Mutating a minibinder against a bacterial enamine/imine deaminase

Target, bacterial enamine/imine deaminase: MKKVISTDLAPKAIGPYSQGIMVGDLIFLSGQIPVDPATGEIVTGDDPIVTQTHQSMNNVKNILESQGLSFNNVIKSTVFITDMNDFPKVNEAYAQYFQGTYPARSCVQVGKLPKGALVEVEVVAHK

Starting binder: GKKDRKSLREFARRSRKAEKNLRKRLRRAGKDKRYIRQLGRAFASNALLQAAAYKSPRVRKAAKRLVRKFARLVRRALRRASR

Every structure and every effect on binding described here was predicted by computer, and none was measured.

1. The first mutant changed serine 7 to arginine in binder helix 1 and glutamine 38 to lysine in helix 2. Ser7 had grazed target Asp46, and Gln38 had rested against target Leu9. Relative to the starting design, the pair made a far better predicted binder. Arg7 formed a salt bridge with Asp46, while Lys38 only brushed Leu9 and binder Ala42 came against it. Reaching the carboxylate with a long, positive side chain plausibly helped, although neither mutation was tested alone. This mutant became the template, the best design so far and the basis for further mutation.

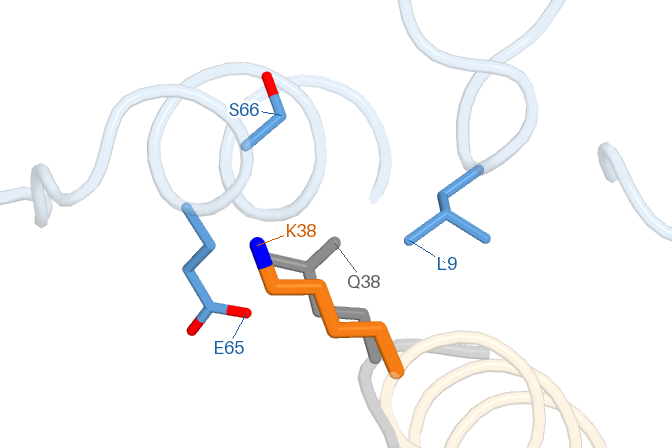
Glutamine 38 to lysine near target Leu9, Glu65 and Ser66, with the old side chain gray, the new one orange and target residues blue. Dashes in these pictures mark polar contacts in a single prediction; the description keeps to bonds found in a majority of the models.

2. Lysine 38 to glycine removed a helix 2 side chain that lightly touched target Leu9. The predicted effect was unfavorable for binding. Gly38 kept a similarly faint contact, so the contacts did not explain the result. Glycine's flexibility may have loosened the helix, or the positive charge may have been useful near this acidic surface. Lys38 stayed.

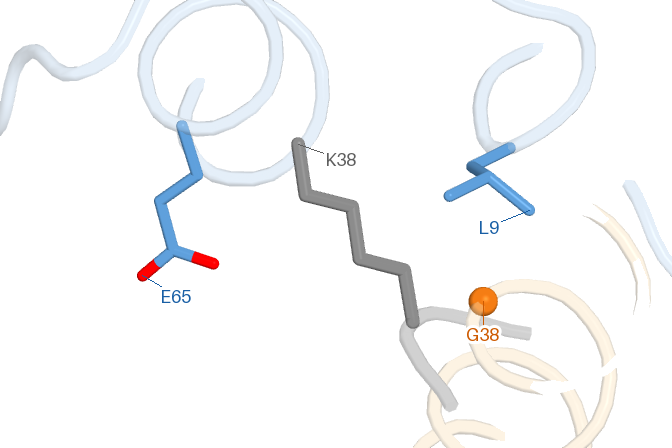
Lysine 38 to glycine, with target Leu9 and Glu65.

3. Asparagine 46 to arginine replaced a helix 2 residue that hydrogen-bonded to target Asp36. With arginine in place, the binder was predicted to outbind the template. Arg46 made a salt bridge with Asp36 and lay against both it and target Ala38, while binder Arg25 formed a salt bridge with target Asp8. Greater reach and a complementary charge probably suited the Asp36 loop. The mutation was carried forward.

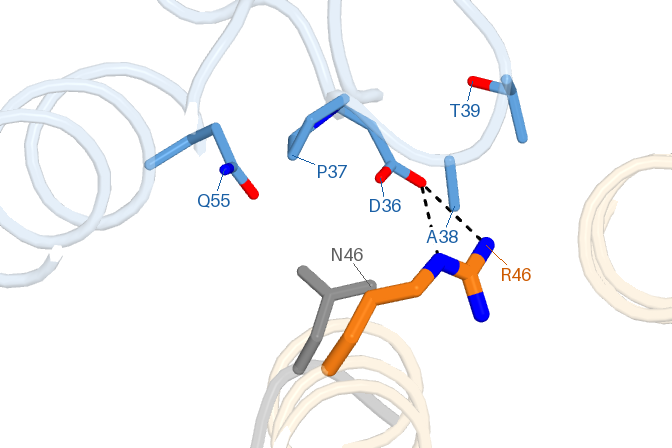
Asparagine 46 to arginine, with target Asp36, Ala38 and Gln55.

4. Leucine 39 to methionine altered a helix 2 residue in marginal contact with target Leu9. The model suggested that this left affinity lower than before. Met39 sat more firmly against Leu9, but binder Arg25 lost its salt bridge to target Asp8, and both it and binder Tyr35 lost packing there. The longer side chain may have disturbed its neighbors by more than its own contact repaid. Leu39 was retained.

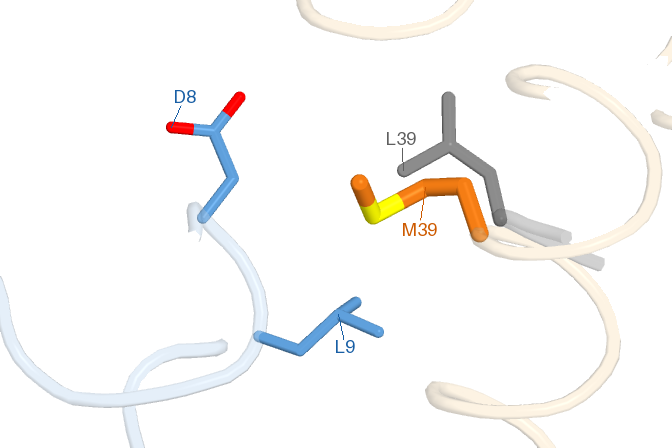
Leucine 39 to methionine, with target Asp8 and Leu9.

5. Arginine 14 to glutamate and alanine 18 to serine were made together in helix 1. Arg14 had lain against target Glu41 in a salt bridge and hydrogen-bonded to the backbone of target Ile42; Ala18 had skimmed target Ala38 and Thr39. Relative to the template, the pair made a far poorer predicted binder. The complex could not be modelled reliably, so no new contacts could be read. Repulsion between Glu14 and target Glu41 was the likeliest cause, though the serine may have contributed. Both were discarded.

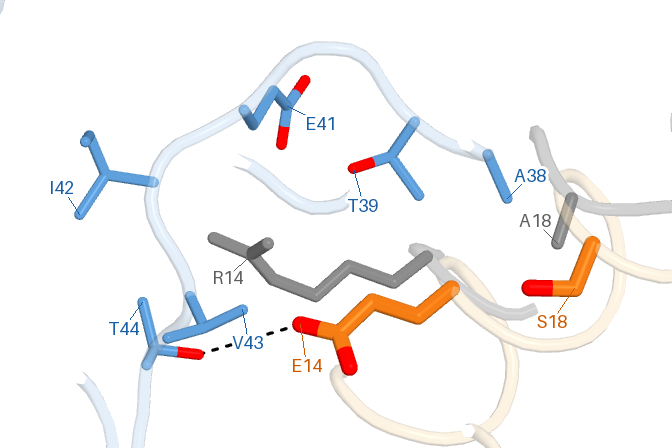
Arginine 14 to glutamate and alanine 18 to serine, with target Ala38, Thr39, Glu41 and Ile42.

6. Tyrosine 35 to arginine, in helix 2, replaced a residue that leaned on target Asp8 and hydrogen-bonded to it. The computed effect was about neutral for binding. Arg35 formed a salt bridge with the same aspartate, apparently a fair exchange for the tyrosine's contacts. The template kept Tyr35.

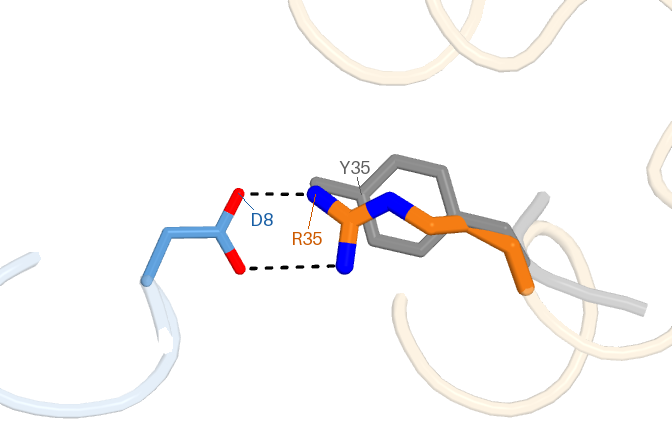
Tyrosine 35 to arginine, with target Asp8.

7. This mutant combined alanine 42 to tyrosine with alanine 53 to serine, both in helix 2. Ala42 had touched target Leu9; Ala53 had touched target Thr51 and shared a backbone hydrogen bond with target Asp46. With both in place, the binder was expected to underperform the template. Tyr42 added contact with target Pro37 and a hydrogen bond to the Leu9 backbone, and Ser53 added one to the backbone of target Thr44. However, binder Tyr54 lost its bond to that Thr44 backbone, and binder Leu49 left target Asn58. The hydroxyls may have gained too little to repay the loss of surrounding water, but neither could be blamed separately. Neither was kept.

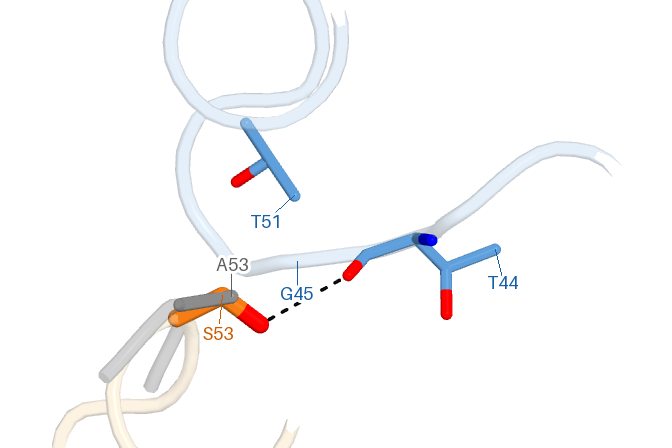
Alanine 53 to serine, with target Thr44, Gly45 and Thr51.

8. Tyrosine 54 to asparagine changed the binder loop after helix 2. Tyr54 had hydrogen-bonded to the side chain and backbone of target Thr44 and covered target Gly45. The model put affinity far lower than before. Asn54 made only glancing contact with target Asp46, suggesting that the hold on this target loop had been weakened without compensation. Tyr54 remained.

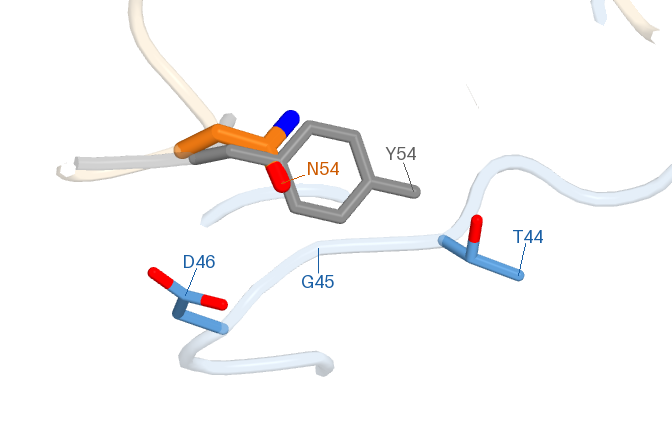
Tyrosine 54 to asparagine, with target Thr44, Gly45 and Asp46.

9. Alanine 42 to phenylalanine enlarged a helix 2 residue that sat against target Leu9. Relative to the template, this made a better predicted binder. The ring spanned target Leu9 and Pro37, and binder Arg46 gained a hydrogen bond to target Gln55, although binder Arg25 lost its salt bridge to target Asp8. Covering more nonpolar surface probably supplied the gain. Tyrosine had reached the same patch in mutant 7, which pointed to its hydroxyl or the accompanying serine as the earlier liability. Phe42 joined the template.

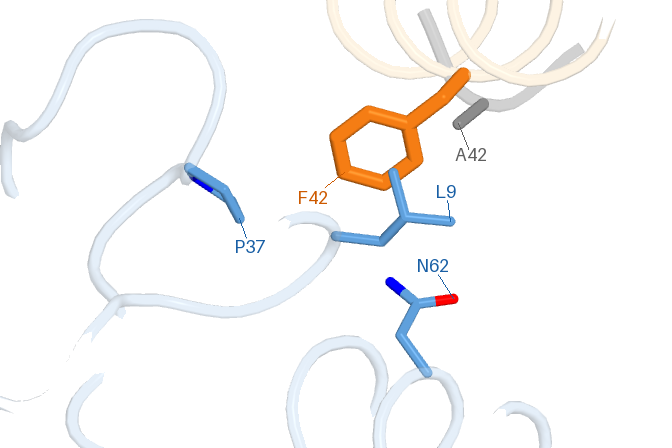
Alanine 42 to phenylalanine, with target Leu9, Pro37 and Asn62.

10. Lysine 17 to histidine in helix 1 accompanied leucine 39 to isoleucine and glutamine 50 to serine in helix 2. Lys17 had lain along target Thr39 and Glu41, forming a salt bridge with the latter. Leu39 had no persistent contact, and Gln50 had hydrogen-bonded to the backbone of target Thr44. With these in place, the binder was predicted roughly to match the template. His17 still touched Thr39 and hydrogen-bonded to Glu41, Ile39 grazed target Leu9, and Ser50 bonded to target Asp36. The exchanged polar contacts may have balanced out. The template was unchanged.

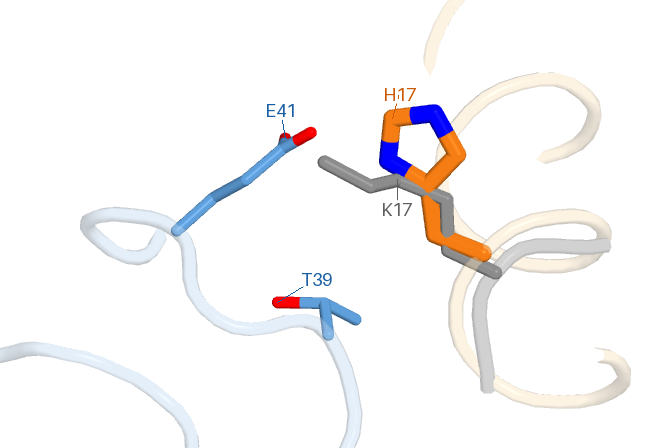
Lysine 17 to histidine, with target Thr39 and Glu41.

11. Tyrosine 54 to threonine replaced the loop residue that hydrogen-bonded to target Thr44 and rested on Thr44 and Gly45. The predicted effect was essentially neutral. Thr54 hydrogen-bonded to target Asp46, and binder Asn21 gained a bond to the backbone of target Pro37. Unlike asparagine, threonine seemed to find another hold on the target loop, though the two were tested on different templates. It was not adopted.

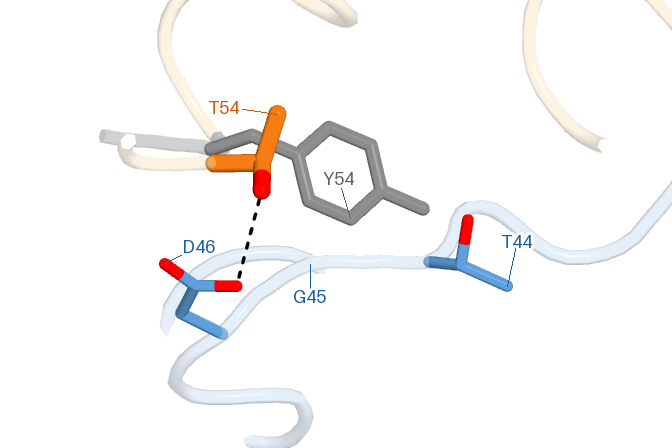
Tyrosine 54 to threonine, with target Thr44, Gly45 and Asp46.

12. Asparagine 21 to tyrosine changed a helix 1 residue that hydrogen-bonded to the backbone of target Ala38. The model suggested that affinity stayed about where it was. Tyr21 lay over target Pro37 and Ala38 and bonded to the backbone of target Asp8. Binder Arg25 gave up its bonds to the Asp8 and Pro37 backbones while regaining the Asp8 salt bridge, so gains and losses probably cancelled. Asn21 stayed.

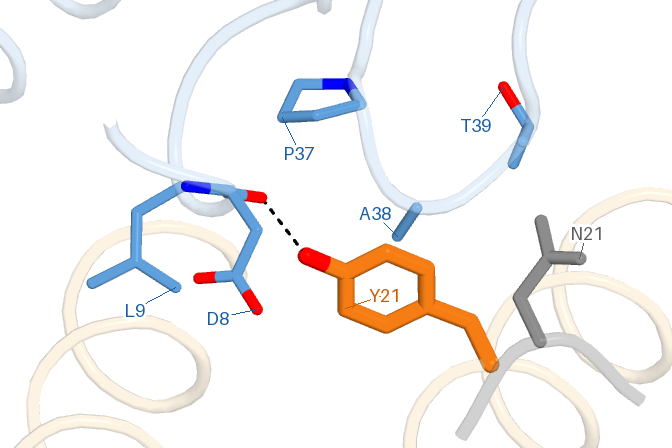
Asparagine 21 to tyrosine, with target Asp8, Pro37 and Ala38.

13. Helix 2 received alanine 44 to glycine, arginine 46 to glutamine and alanine 53 to glycine. Ala44 had no lasting target contact. Arg46 had touched target Asp36 and Ala38 and hydrogen-bonded to target Gln55, while Ala53 had touched target Thr51 and bonded to the backbone of target Asp46. Relative to the template, the combination made a better predicted binder. Gln46 hydrogen-bonded to both Asp36 and Gln55, Gly53 kept only the backbone bond, and Gly44 remained out of contact. Binder Arg25 and Tyr35 also recovered contacts with target Asp8. Glutamine's amide may have fitted its polar partners well, but its share could not be separated from that of the glycines. All three were carried forward.

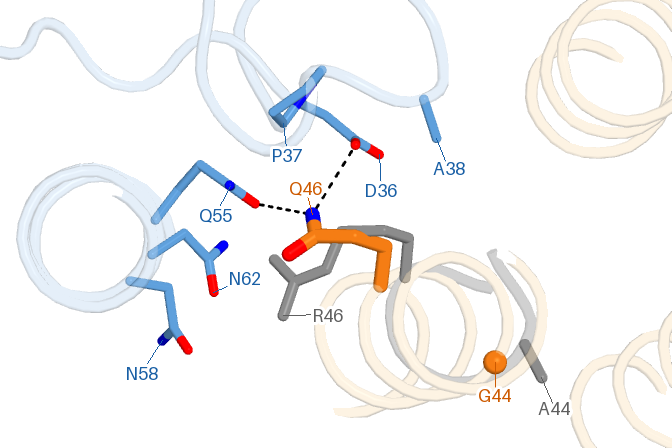
Arginine 46 to glutamine and alanine 44 to glycine, with target Asp36, Ala38 and Gln55.

14. Lysine 17 to glutamine in helix 1 was paired with tyrosine 54 to tryptophan in the loop. Lys17 had engaged target Thr39 and Glu41, and Tyr54 target Thr44 and Gly45. With both in place, the binder was expected to be about level with the template. Gln17 kept the Thr39 contact but lost the Glu41 salt bridge. Trp54 lacked tyrosine's hydrogen bond but spread across target Thr44, Gly45 and Asp46. Broader packing may have offset the polar losses. Neither mutation was retained.

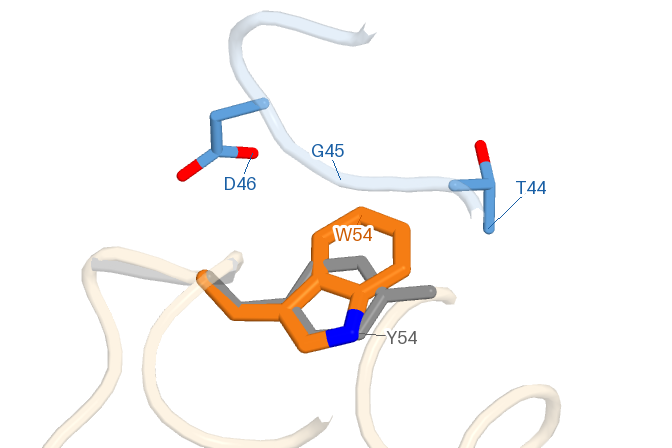
Tyrosine 54 to tryptophan, with target Thr44, Gly45 and Asp46.

15. Glutamate 10 to methionine in helix 1 came with leucine 39 to phenylalanine in helix 2. Glu10 had sat near the similarly charged target Glu41, and Leu39 had just reached target Leu9. The computed effect was unfavorable for binding. Met10 touched target Thr44 and Phe39 pressed against target Asp8 and Leu9, but binder Asn21 and Arg25 lost their hydrogen bonds to the backbone of target Pro37. As in mutant 4, a larger residue 39 may have displaced its neighbors, though Met10 could have shared the cost. Both were dropped.

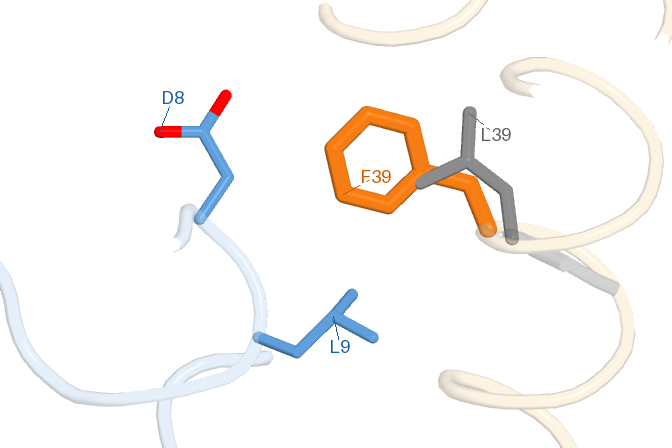
Leucine 39 to phenylalanine, with target Asp8 and Leu9.

16. Leucine 39 to alanine and glutamine 46 to threonine shortened two helix 2 side chains. Leu39 had brushed target Leu9, and Gln46 had hydrogen-bonded to target Asp36 and Gln55. The model suggested that the pair left affinity far lower than before. Ala39 had no steady partner, and Thr46 scarcely reached target Asp36 and Ala38. Threonine was probably too short to sustain the hydrogen bonds, though losing leucine may also have mattered. The template stood.

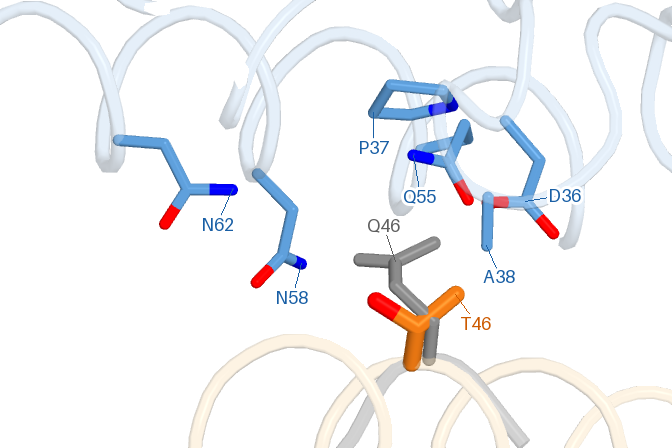
Glutamine 46 to threonine, with target Asp36, Ala38 and Gln55.

The best design overall was mutant 13: GKKDRKRLREFARRSRKAEKNLRKRLRRAGKDKRYIRKLGRFFGSQALLQAAGYKSPRVRKAAKRLVRKFARLVRRALRRASR

It differed from the start by Arg7, Lys38, Phe42, Gly44, Gln46 and Gly53. It was predicted to bind far better, and its interface was modelled with confidence.

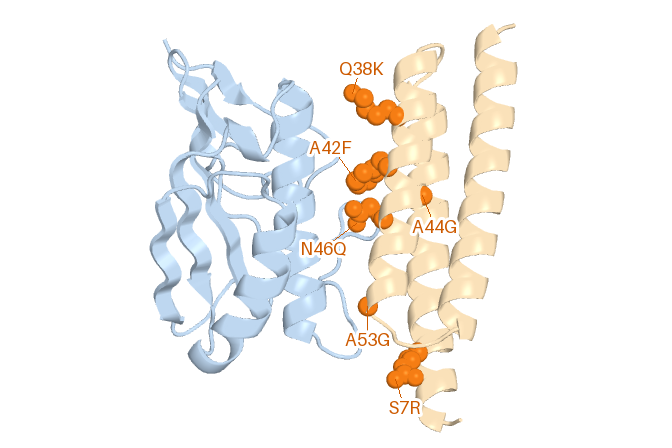
The final complex, with the target pale blue, the binder pale orange and side chains that differ from the start as orange spheres.

Against this acidic site, the predictions favored positive side chains along binder helix 1: Arg7 facing target Asp46; Arg13, Arg14 and Lys17 around target Glu41; and Arg25 beside target Asp8. On helix 2 they favored a nonpolar ring at position 42 over target Leu9 and Pro37, and a long hydrogen-bond donor, glutamine or arginine, at position 46 beside target Asp36 and Gln55. Binder position 54 appeared to need a hold on the target loop from Thr44 to Asp46, through either an aromatic ring or threonine's hydrogen bond. Binder positions 17, 21, 35 and 50 tolerated the substitutions tried.

The predictions disfavored glycine at binder position 38, methionine at 39 and asparagine at 54. Less certainly, because they came from combined mutations, they also argued against an acid at 14, phenylalanine at 39 and a short side chain at 46. Added contacts did not reliably improve predicted binding when neighboring residues gave up their own.